# A nanobody against a bacterial methylated-DNA-protein-cysteine methyltransferase-like protein

Target sequence: MTNDTSFYENVYKIVRQIPKGSVATYGLIAHWLGSQRASRAVGWALRAAPSGIPAHRVVKKDGTLAHAGVFGGEDFQRGWLEKEGVTFDQEGKVNMEHHVWPGPDDG

Starting nanobody (VHH, 114 residues): QVQLVESGGGLVQVGGSLRLSCVVSGSDVPILSLGWYRQAPGKRREMVADINSGGDTLYAGSVKGRFTISRDNAKKTSYLQMNNVKPEDTGVYYCRLISFTSYWGQGTQVTVSS

This is the structural model for those sequences.
């Protein structure tokens, strides 16, 4: 059920709102969509994301980059995030306190 | 029209307890989560707690073990039980509804005095 079409579409509805220079985590997106345990399913949805979904703006809870099917590896994800103004610590993790997205803007 | 109205704020002594309520009215949108955020003077608004449609909760580290978020779906109400309050808990507390967009209440002041 976590990989049905409506779940994937709901992931994309949230992720497309993440602004340039910000990141979200798999776990927070899963939480908003009704289950903190669905982080893996969020990952599968993002690997299948249509063109135009900024999947590169989704990272692990600690700021660790994950494989992103749309840009060929971790180095490409970092490069895109850096072009958007995202900064990284000396361990190669996103500075989460600086870049975490607080969620959807006002309606 | 979605409206969120917070209540229950006020003065509370250090170590005391306070319960905040947020009533959601006019909502025709799906409720993904209900949350509480706070803003201390001179600081950015920060998440305190959030509860999703499945009942899963999130807490800021600074309040974990002291604050409890809950919801009553029949009353369309979110509650924040604040126990063992500290001076750093002082601020304006805002209710937030997430439904692929965000709706915010107007805020309720909590002041912790010694």
């Amino acid at each position: 059920m976590t990989n049905d079409t409506s779940f994937y579409e709901n992931v994309y509805k949230i992720v497309r709102q993440i602004p340039k220079g910000s990141v979200a985590t798999y776990g927070l997106i899963a939480h908003w969509l009704g289950s903190q345990r669905a982080s893996r399913a969020v990952g599968w949805a993002l690997r299948a994301a249509p063109s135009g979904i900024p999947a590169h703006r989704v990272v692990k809870k600690d700021g660790t980059l994950a494989h992103a099917g749309v840009f060929g590896g971790e180095d490409f994800q970092r490069g895109w995030l850096e072009k958007e103004g995202v900064t990284f610590d000396q361990e190669g993790k996103v500075n989460m306190e600086h870049h975490v997205w607080p969620g959807p803007d006002d309606g | 029209q979605v409206q969120l109205v917070e209540s229950g704020g006020g003065l509370v002594q250090v170590g005391g307890s306070l319960r905040l309520s947020c009533v959601v009215s006019g909502s025709d949108v799906p409720i993904l989560s209900l949350g509480w955020y706070r803003q201390a003077p001179g600081k950015r608004r920060e998440m305190v707690a959030d509860i999703n449609s499945g009942g899963d909760t999130l807490y800021a580290g600074s309040v974990k073990g002291r604050f409890t978020i809950s919801r009553d779906n029949a009353k369309k109400t979110s509650y924040l039980q604040m126990n063992n309050v500290k001076p750093e808990d002082t601020g304006v507390y805002y209710c937030r509804l997430i439904s692929f967009t965000s709706y915010w209440g107007q805020g309720t002041q909590v002041t912790v005095s010694s």

The site on this methyltransferase-like protein combined helical residues, including Asn10, Lys13, Ile14, Gln17 and His31 to Leu33, with the Gly34–Gln36 loop and the C-terminal loop from Trp101 to Gly107. The nanobody's CDR2 lay against target His31 and Gln36, while CDR3 spanned the helices and the C-terminal loop.

All structures and binding outcomes here were predictions, with no experimental measurements behind them. Numbering is sequential along each chain rather than by an antibody scheme. Replacements were always in the nanobody, and each design was built from and compared with the parent, the best design up to that point.

## CDR2 around target His31

G54N added a side chain at a CDR2 glycine that only grazed target Gly34. Predicted binding was reduced. Asn54 hydrogen-bonded to the Gly34 backbone, but nanobody Asp56 lost its bond to the backbone of target Gln36, so the new contact may have come at the cost of shifting the loop.

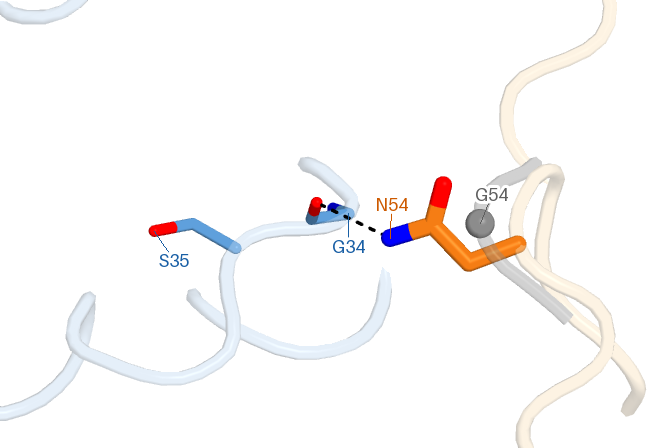
G54N beside target Gly34 and Ser35, with the old side chain gray, the new one orange and target residues blue. Each close-up shows one of several predicted models, with close polar atoms joined by dashes; only those that persist from model to model count as bonds in the text.

N52E replaced an asparagine that hydrogen-bonded to the backbone of target His31 and packed against His31 and Gly34. The calculation strongly disfavored it, and no reliable pose emerged. Glutamate is longer and lacks the amide NH₂, so it probably could not reproduce this close backbone contact.

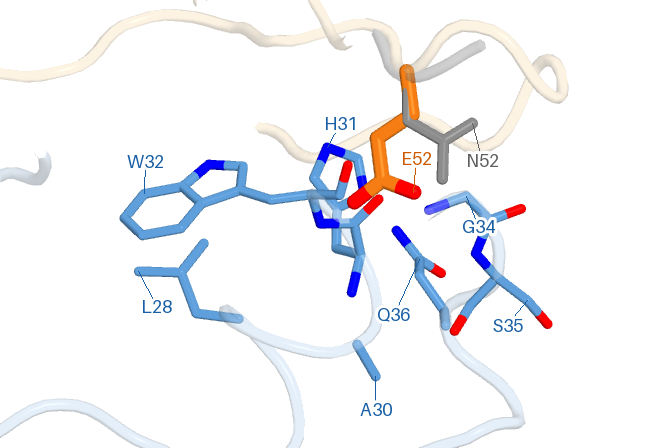
N52E, laid onto the parent's pose, near target His31, Gly34 and Gln36.

D50H changed the CDR2 aspartate that hydrogen-bonded to target His31. The modelled interface deteriorated sharply, leaving the nanobody without a dependable placement. A compact carboxylate is a good partner for a histidine ring, and a bulkier, largely neutral imidazole was probably a poor substitute.

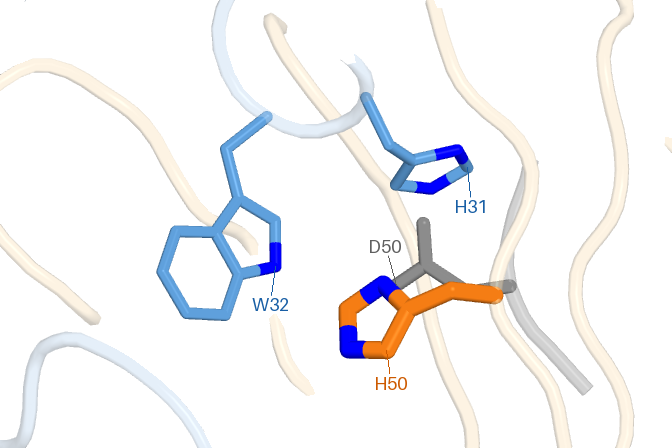
D50H with target His31 and Trp32.

## The helical patch and the far end of CDR2

F100Y added a hydroxyl to the CDR3 phenylalanine that packed against target Asn10, Lys13, Ile14 and Leu33 and bonded through its backbone to Gln17. Predicted binding was greatly reduced, and the pose was uncertain. This partly hydrophobic patch may have been a poor home for a polar ring tip.

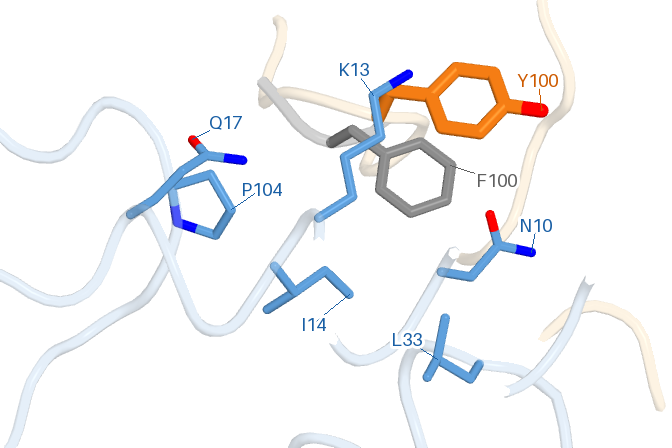
F100Y among target Asn10, Lys13, Ile14, Gln17 and Leu33.

L58A shortened a CDR2 leucine that rested on target His31. This design was heavily disfavored and gave no trustworthy complex. A methyl group presumably could not cover the histidine ring as leucine had.

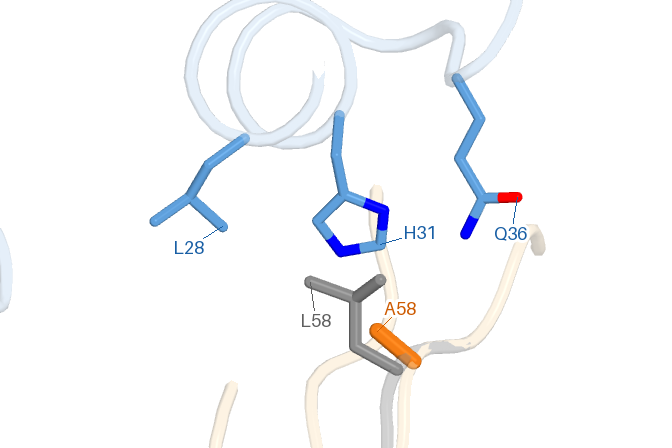
L58A near target Leu28, His31 and Gln36.

S53N and T57A were made together in CDR2, where Ser53 lightly brushed target Gly34 and the Thr57 backbone hydrogen-bonded to target Gln36. The modelled interface deteriorated. Asn53 found no steady partner, Ala57 made only faint contact with His31 and Gln36, and nanobody Asp56 lost its bond to the Gln36 backbone. The loop seemed to have loosened, though this design could not show which replacement was responsible.

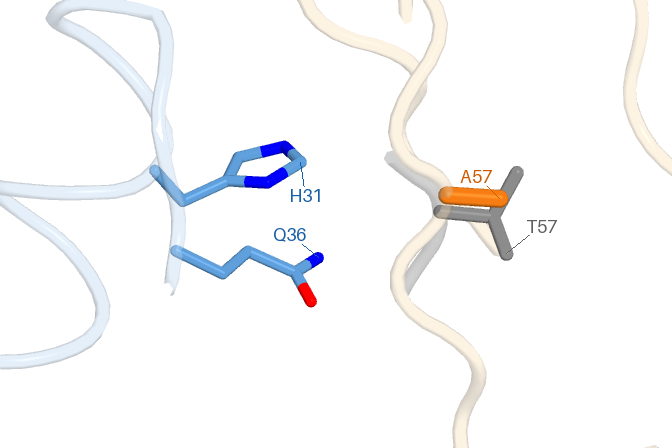
T57A, one of the two replacements, with target His31 and Gln36.

D56E lengthened the CDR2 aspartate that packed on target Gln36 and hydrogen-bonded to its backbone. Predicted binding was improved, and this design became the parent. Glu56 kept both contacts and also packed against target Ser35. The extra methylene probably let the same acidic group lie along more of the loop.

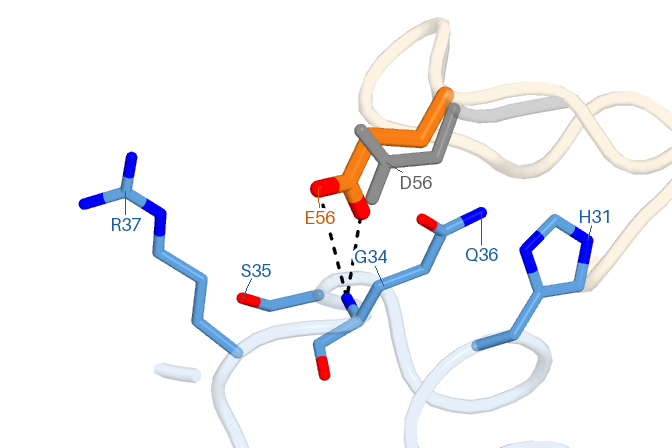
D56E alongside target Ser35, Gln36 and Arg37.

## The C-terminal loop, His31 and the helical patch

S102N enlarged a CDR3 serine that hydrogen-bonded to the backbone of target Pro104 and paired, backbone to backbone, with Asp105 and Gly107. The calculation disfavored it by a wide margin and did not settle on a pose. With the two chains so close, there may have been too little room for an amide.

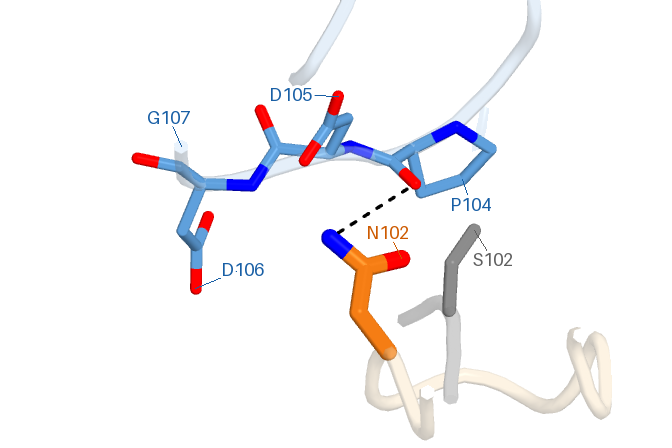
S102N beside the target loop from Pro104 to Gly107.

D50L put a hydrocarbon side chain in place of the aspartate bonded to target His31. Predicted binding fell steeply, with no credible pose. Leucine branches like aspartate but cannot hydrogen-bond through its side chain. Taken with D50H, this suggested that the position needed the carboxylate itself.

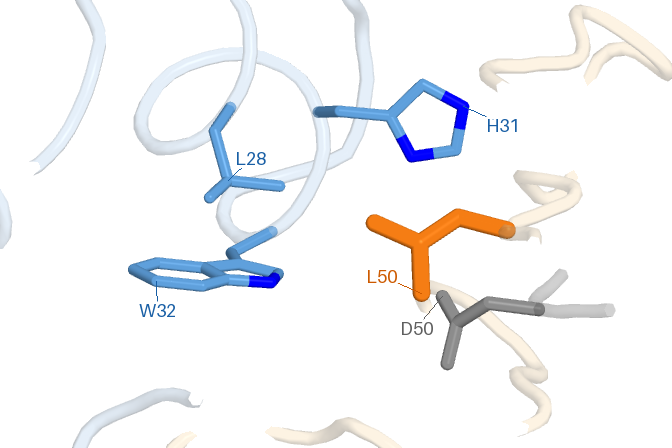
D50L near target Leu28, His31 and Trp32.

N52H and F100N altered both loops at once: Asn52 had held target His31 and Gly34, and Phe100 had covered the patch around target Ile14. The modelled interface deteriorated badly, and the binding mode was unresolved. Histidine could have crowded the first site and asparagine underfilled the second, but their effects could not be separated.

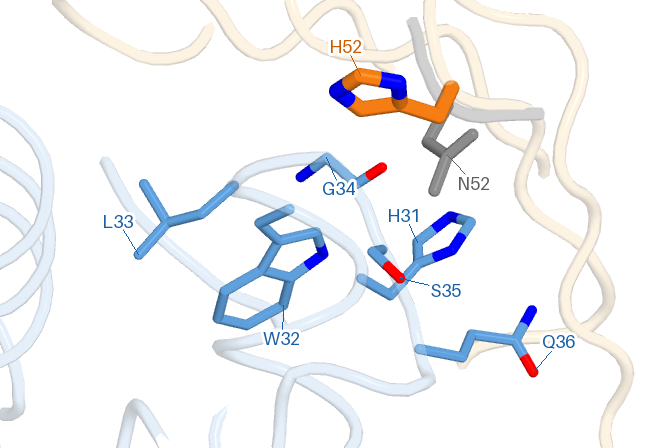
N52H, one of the two replacements, against target His31 to Gln36.

F100N was next paired with T101L, removing the ring from the Ile14 patch and changing a CDR3 threonine that only skimmed target Pro104, Asp105 and Gly107. The pair was strongly disfavored, again without a reliable pose. Loss of aromatic packing was a plausible cause shared with the previous design, although Leu101 may also have contributed.

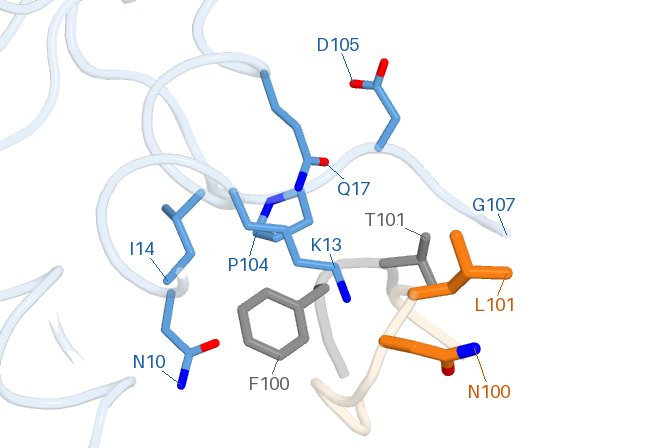
F100N and T101L, laid onto the parent's pose, near target Asn10, Lys13, Ile14, Pro104 and Gly107.

F100Y was tried again, now on the Glu56 parent, where Phe100 still touched target Asn10, Lys13, Ile14, Gln17 and Leu33. Predicted binding was much reduced. This time a pose was obtained: Tyr100 kept those contacts and added a hydrogen bond to Asn10, while nanobody Arg96 gained one to the backbone of target Gly103. These contacts did not explain the loss, though a cost of burying the hydroxyl would fit both tyrosine designs.

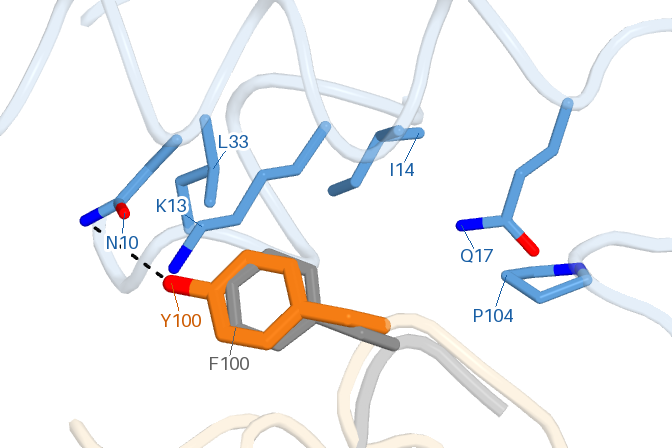
F100Y on the Glu56 parent, with target Asn10, Lys13, Ile14, Gln17 and Leu33.

## Target Gln36 and the surface around Trp32

T57A was then made alone, trimming the threonine whose backbone bonded to target Gln36. The calculation favored it, and it was carried forward with Glu56. Ala57 retained the bond, which needed no threonine side chain, but the contacts offered no clear reason for the gain. The earlier loss with S53N and T57A may therefore have come from Asn53, although that design also had Asp56 rather than Glu56.

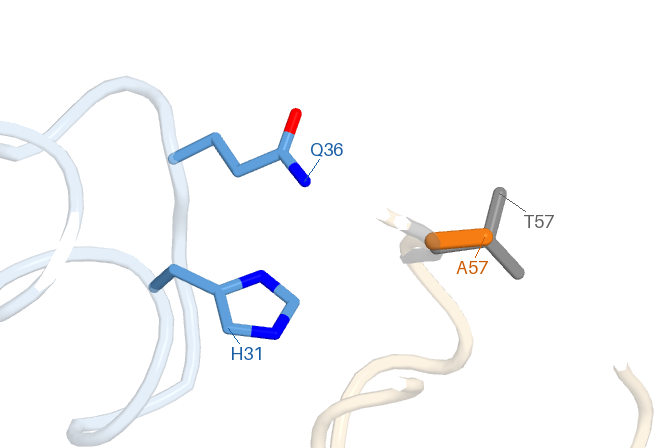
T57A on the Glu56 parent, beside target His31 and Gln36.

D50T and I98T placed threonines at the aspartate bonded to target His31 and at a CDR3 isoleucine packed against target Trp32 and Pro104. The modelled interface deteriorated severely, and no convincing placement was found. The earlier Asp50 results made the missing carboxylate a likely cause, but reduced packing at position 98 could have added to it.

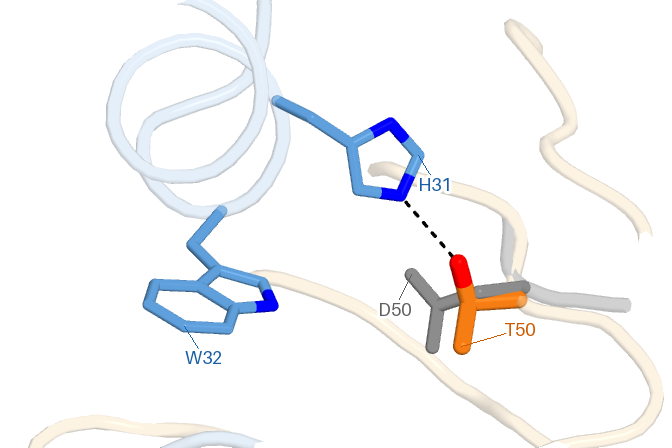
D50T, one of the two replacements, with target His31 and Trp32.

S33R introduced a long, charged side chain at a CDR1 serine that made only glancing contact with target Trp32. Predicted binding was sharply reduced, and the pose could not be established. Arginine may have been too large for this spot, since a residue with few contacts does not necessarily have space around it.

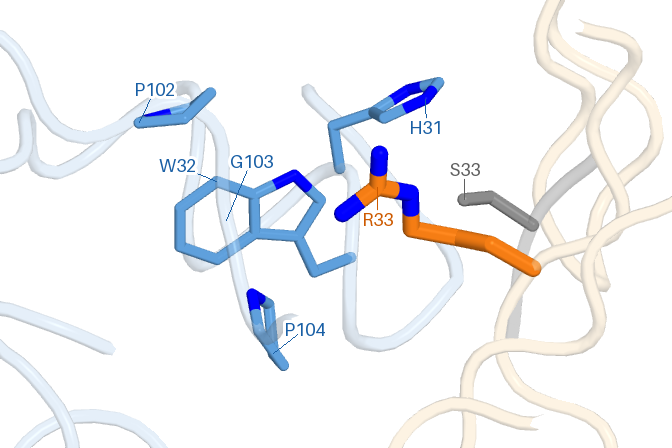
S33R near target His31, Trp32 and Pro102 to Pro104.

R96H and I98R were combined in CDR3. Arg96 had hydrogen-bonded to the backbones of target Pro102 and Pro104, and Ile98 had packed on target Trp32 and Pro104. The modelled interface improved, making this design the new parent. His96 only brushed Pro102, while Arg98 packed against target Trp32 and Trp101, possibly benefiting from the attraction between a cation and aromatic rings.

The surrounding contacts also shifted. Nanobody Leu32 now packed on target Ile14, and framework Tyr37 and Arg44 on target Pro102 and Pro104, respectively. Nanobody Phe100 lost its contacts with target Gln17 and Leu33, and Ser102 its bond to the Pro104 backbone. The gain belonged to the pair, as neither replacement was tested alone.

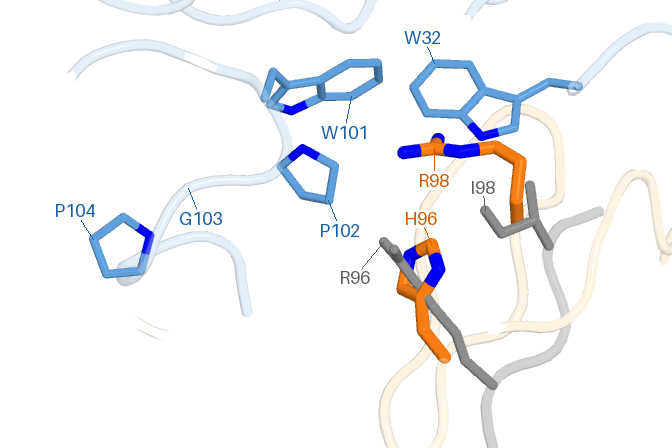
R96H and I98R with target Trp32 and Trp101 to Pro104.

R98T shortened the arginine lying against target Trp32 and Trp101. The calculation strongly disfavored it and yielded no dependable pose. Threonine has neither the reach nor the charge to engage both rings, which supported a role for Arg98 in this parent without revealing what His96 contributed.

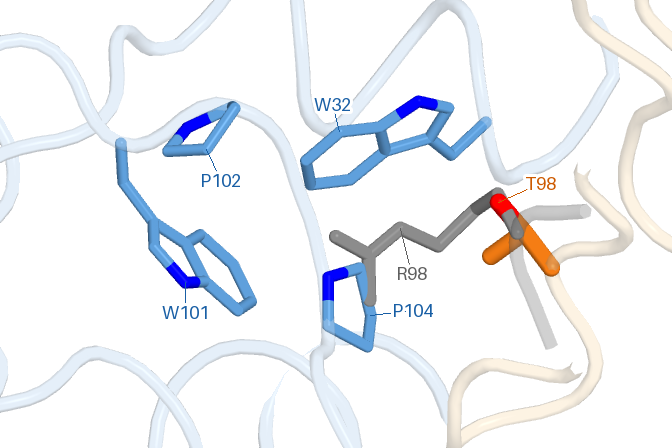
R98T near target Trp32, Trp101, Pro102 and Pro104.

## The whole interface

The best design carried D56E, T57A, R96H and I98R. Its predicted binding was greatly improved over the starting nanobody, and its interface was modelled with confidence.

Final sequence: QVQLVESGGGLVQVGGSLRLSCVVSGSDVPILSLGWYRQAPGKRREMVADINSGGEALYAGSVKGRFTISRDNAKKTSYLQMNNVKPEDTGVYYCHLRSFTSYWGQGTQVTVSS

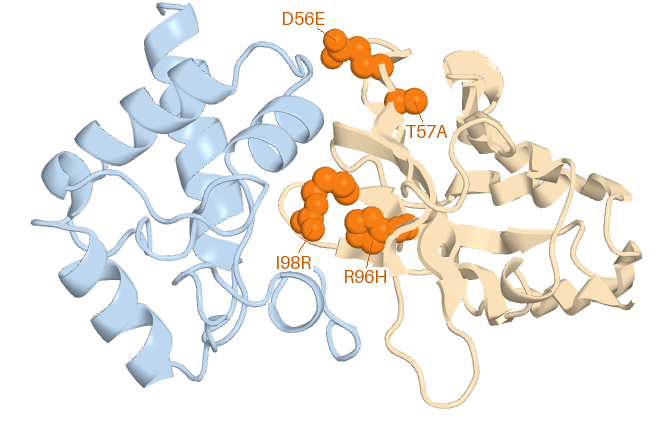
The final complex, with the target pale blue, the nanobody pale orange and side chains that differ from the start as orange spheres.

The predictions favored surrounding target His31 with a short carboxylate at nanobody position 50, a small amide at 52 and a leucine-sized hydrophobe at 58. Along target Ser35 and Gln36, they favored glutamate at 56 and, beside it, alanine at 57 with its backbone bond intact.

In CDR3, the patch of target Asn10, Lys13 and Ile14 was best served by phenylalanine at 100, and target Trp32 and Trp101 by arginine at 98, accompanied by histidine at 96. Framework Tyr37, Arg44, Arg45 and Trp104 completed the modelled interface along the target's C-terminal loop, though none was varied.

The calculations argued against removing the acid at 50, putting tyrosine at 100, shortening the side chains at 58 or 98, and adding the larger residues tried at 33, 52, 54 and 102. An extra hydrogen bond was not enough to improve predicted binding, as both Asn54 and Tyr100 showed.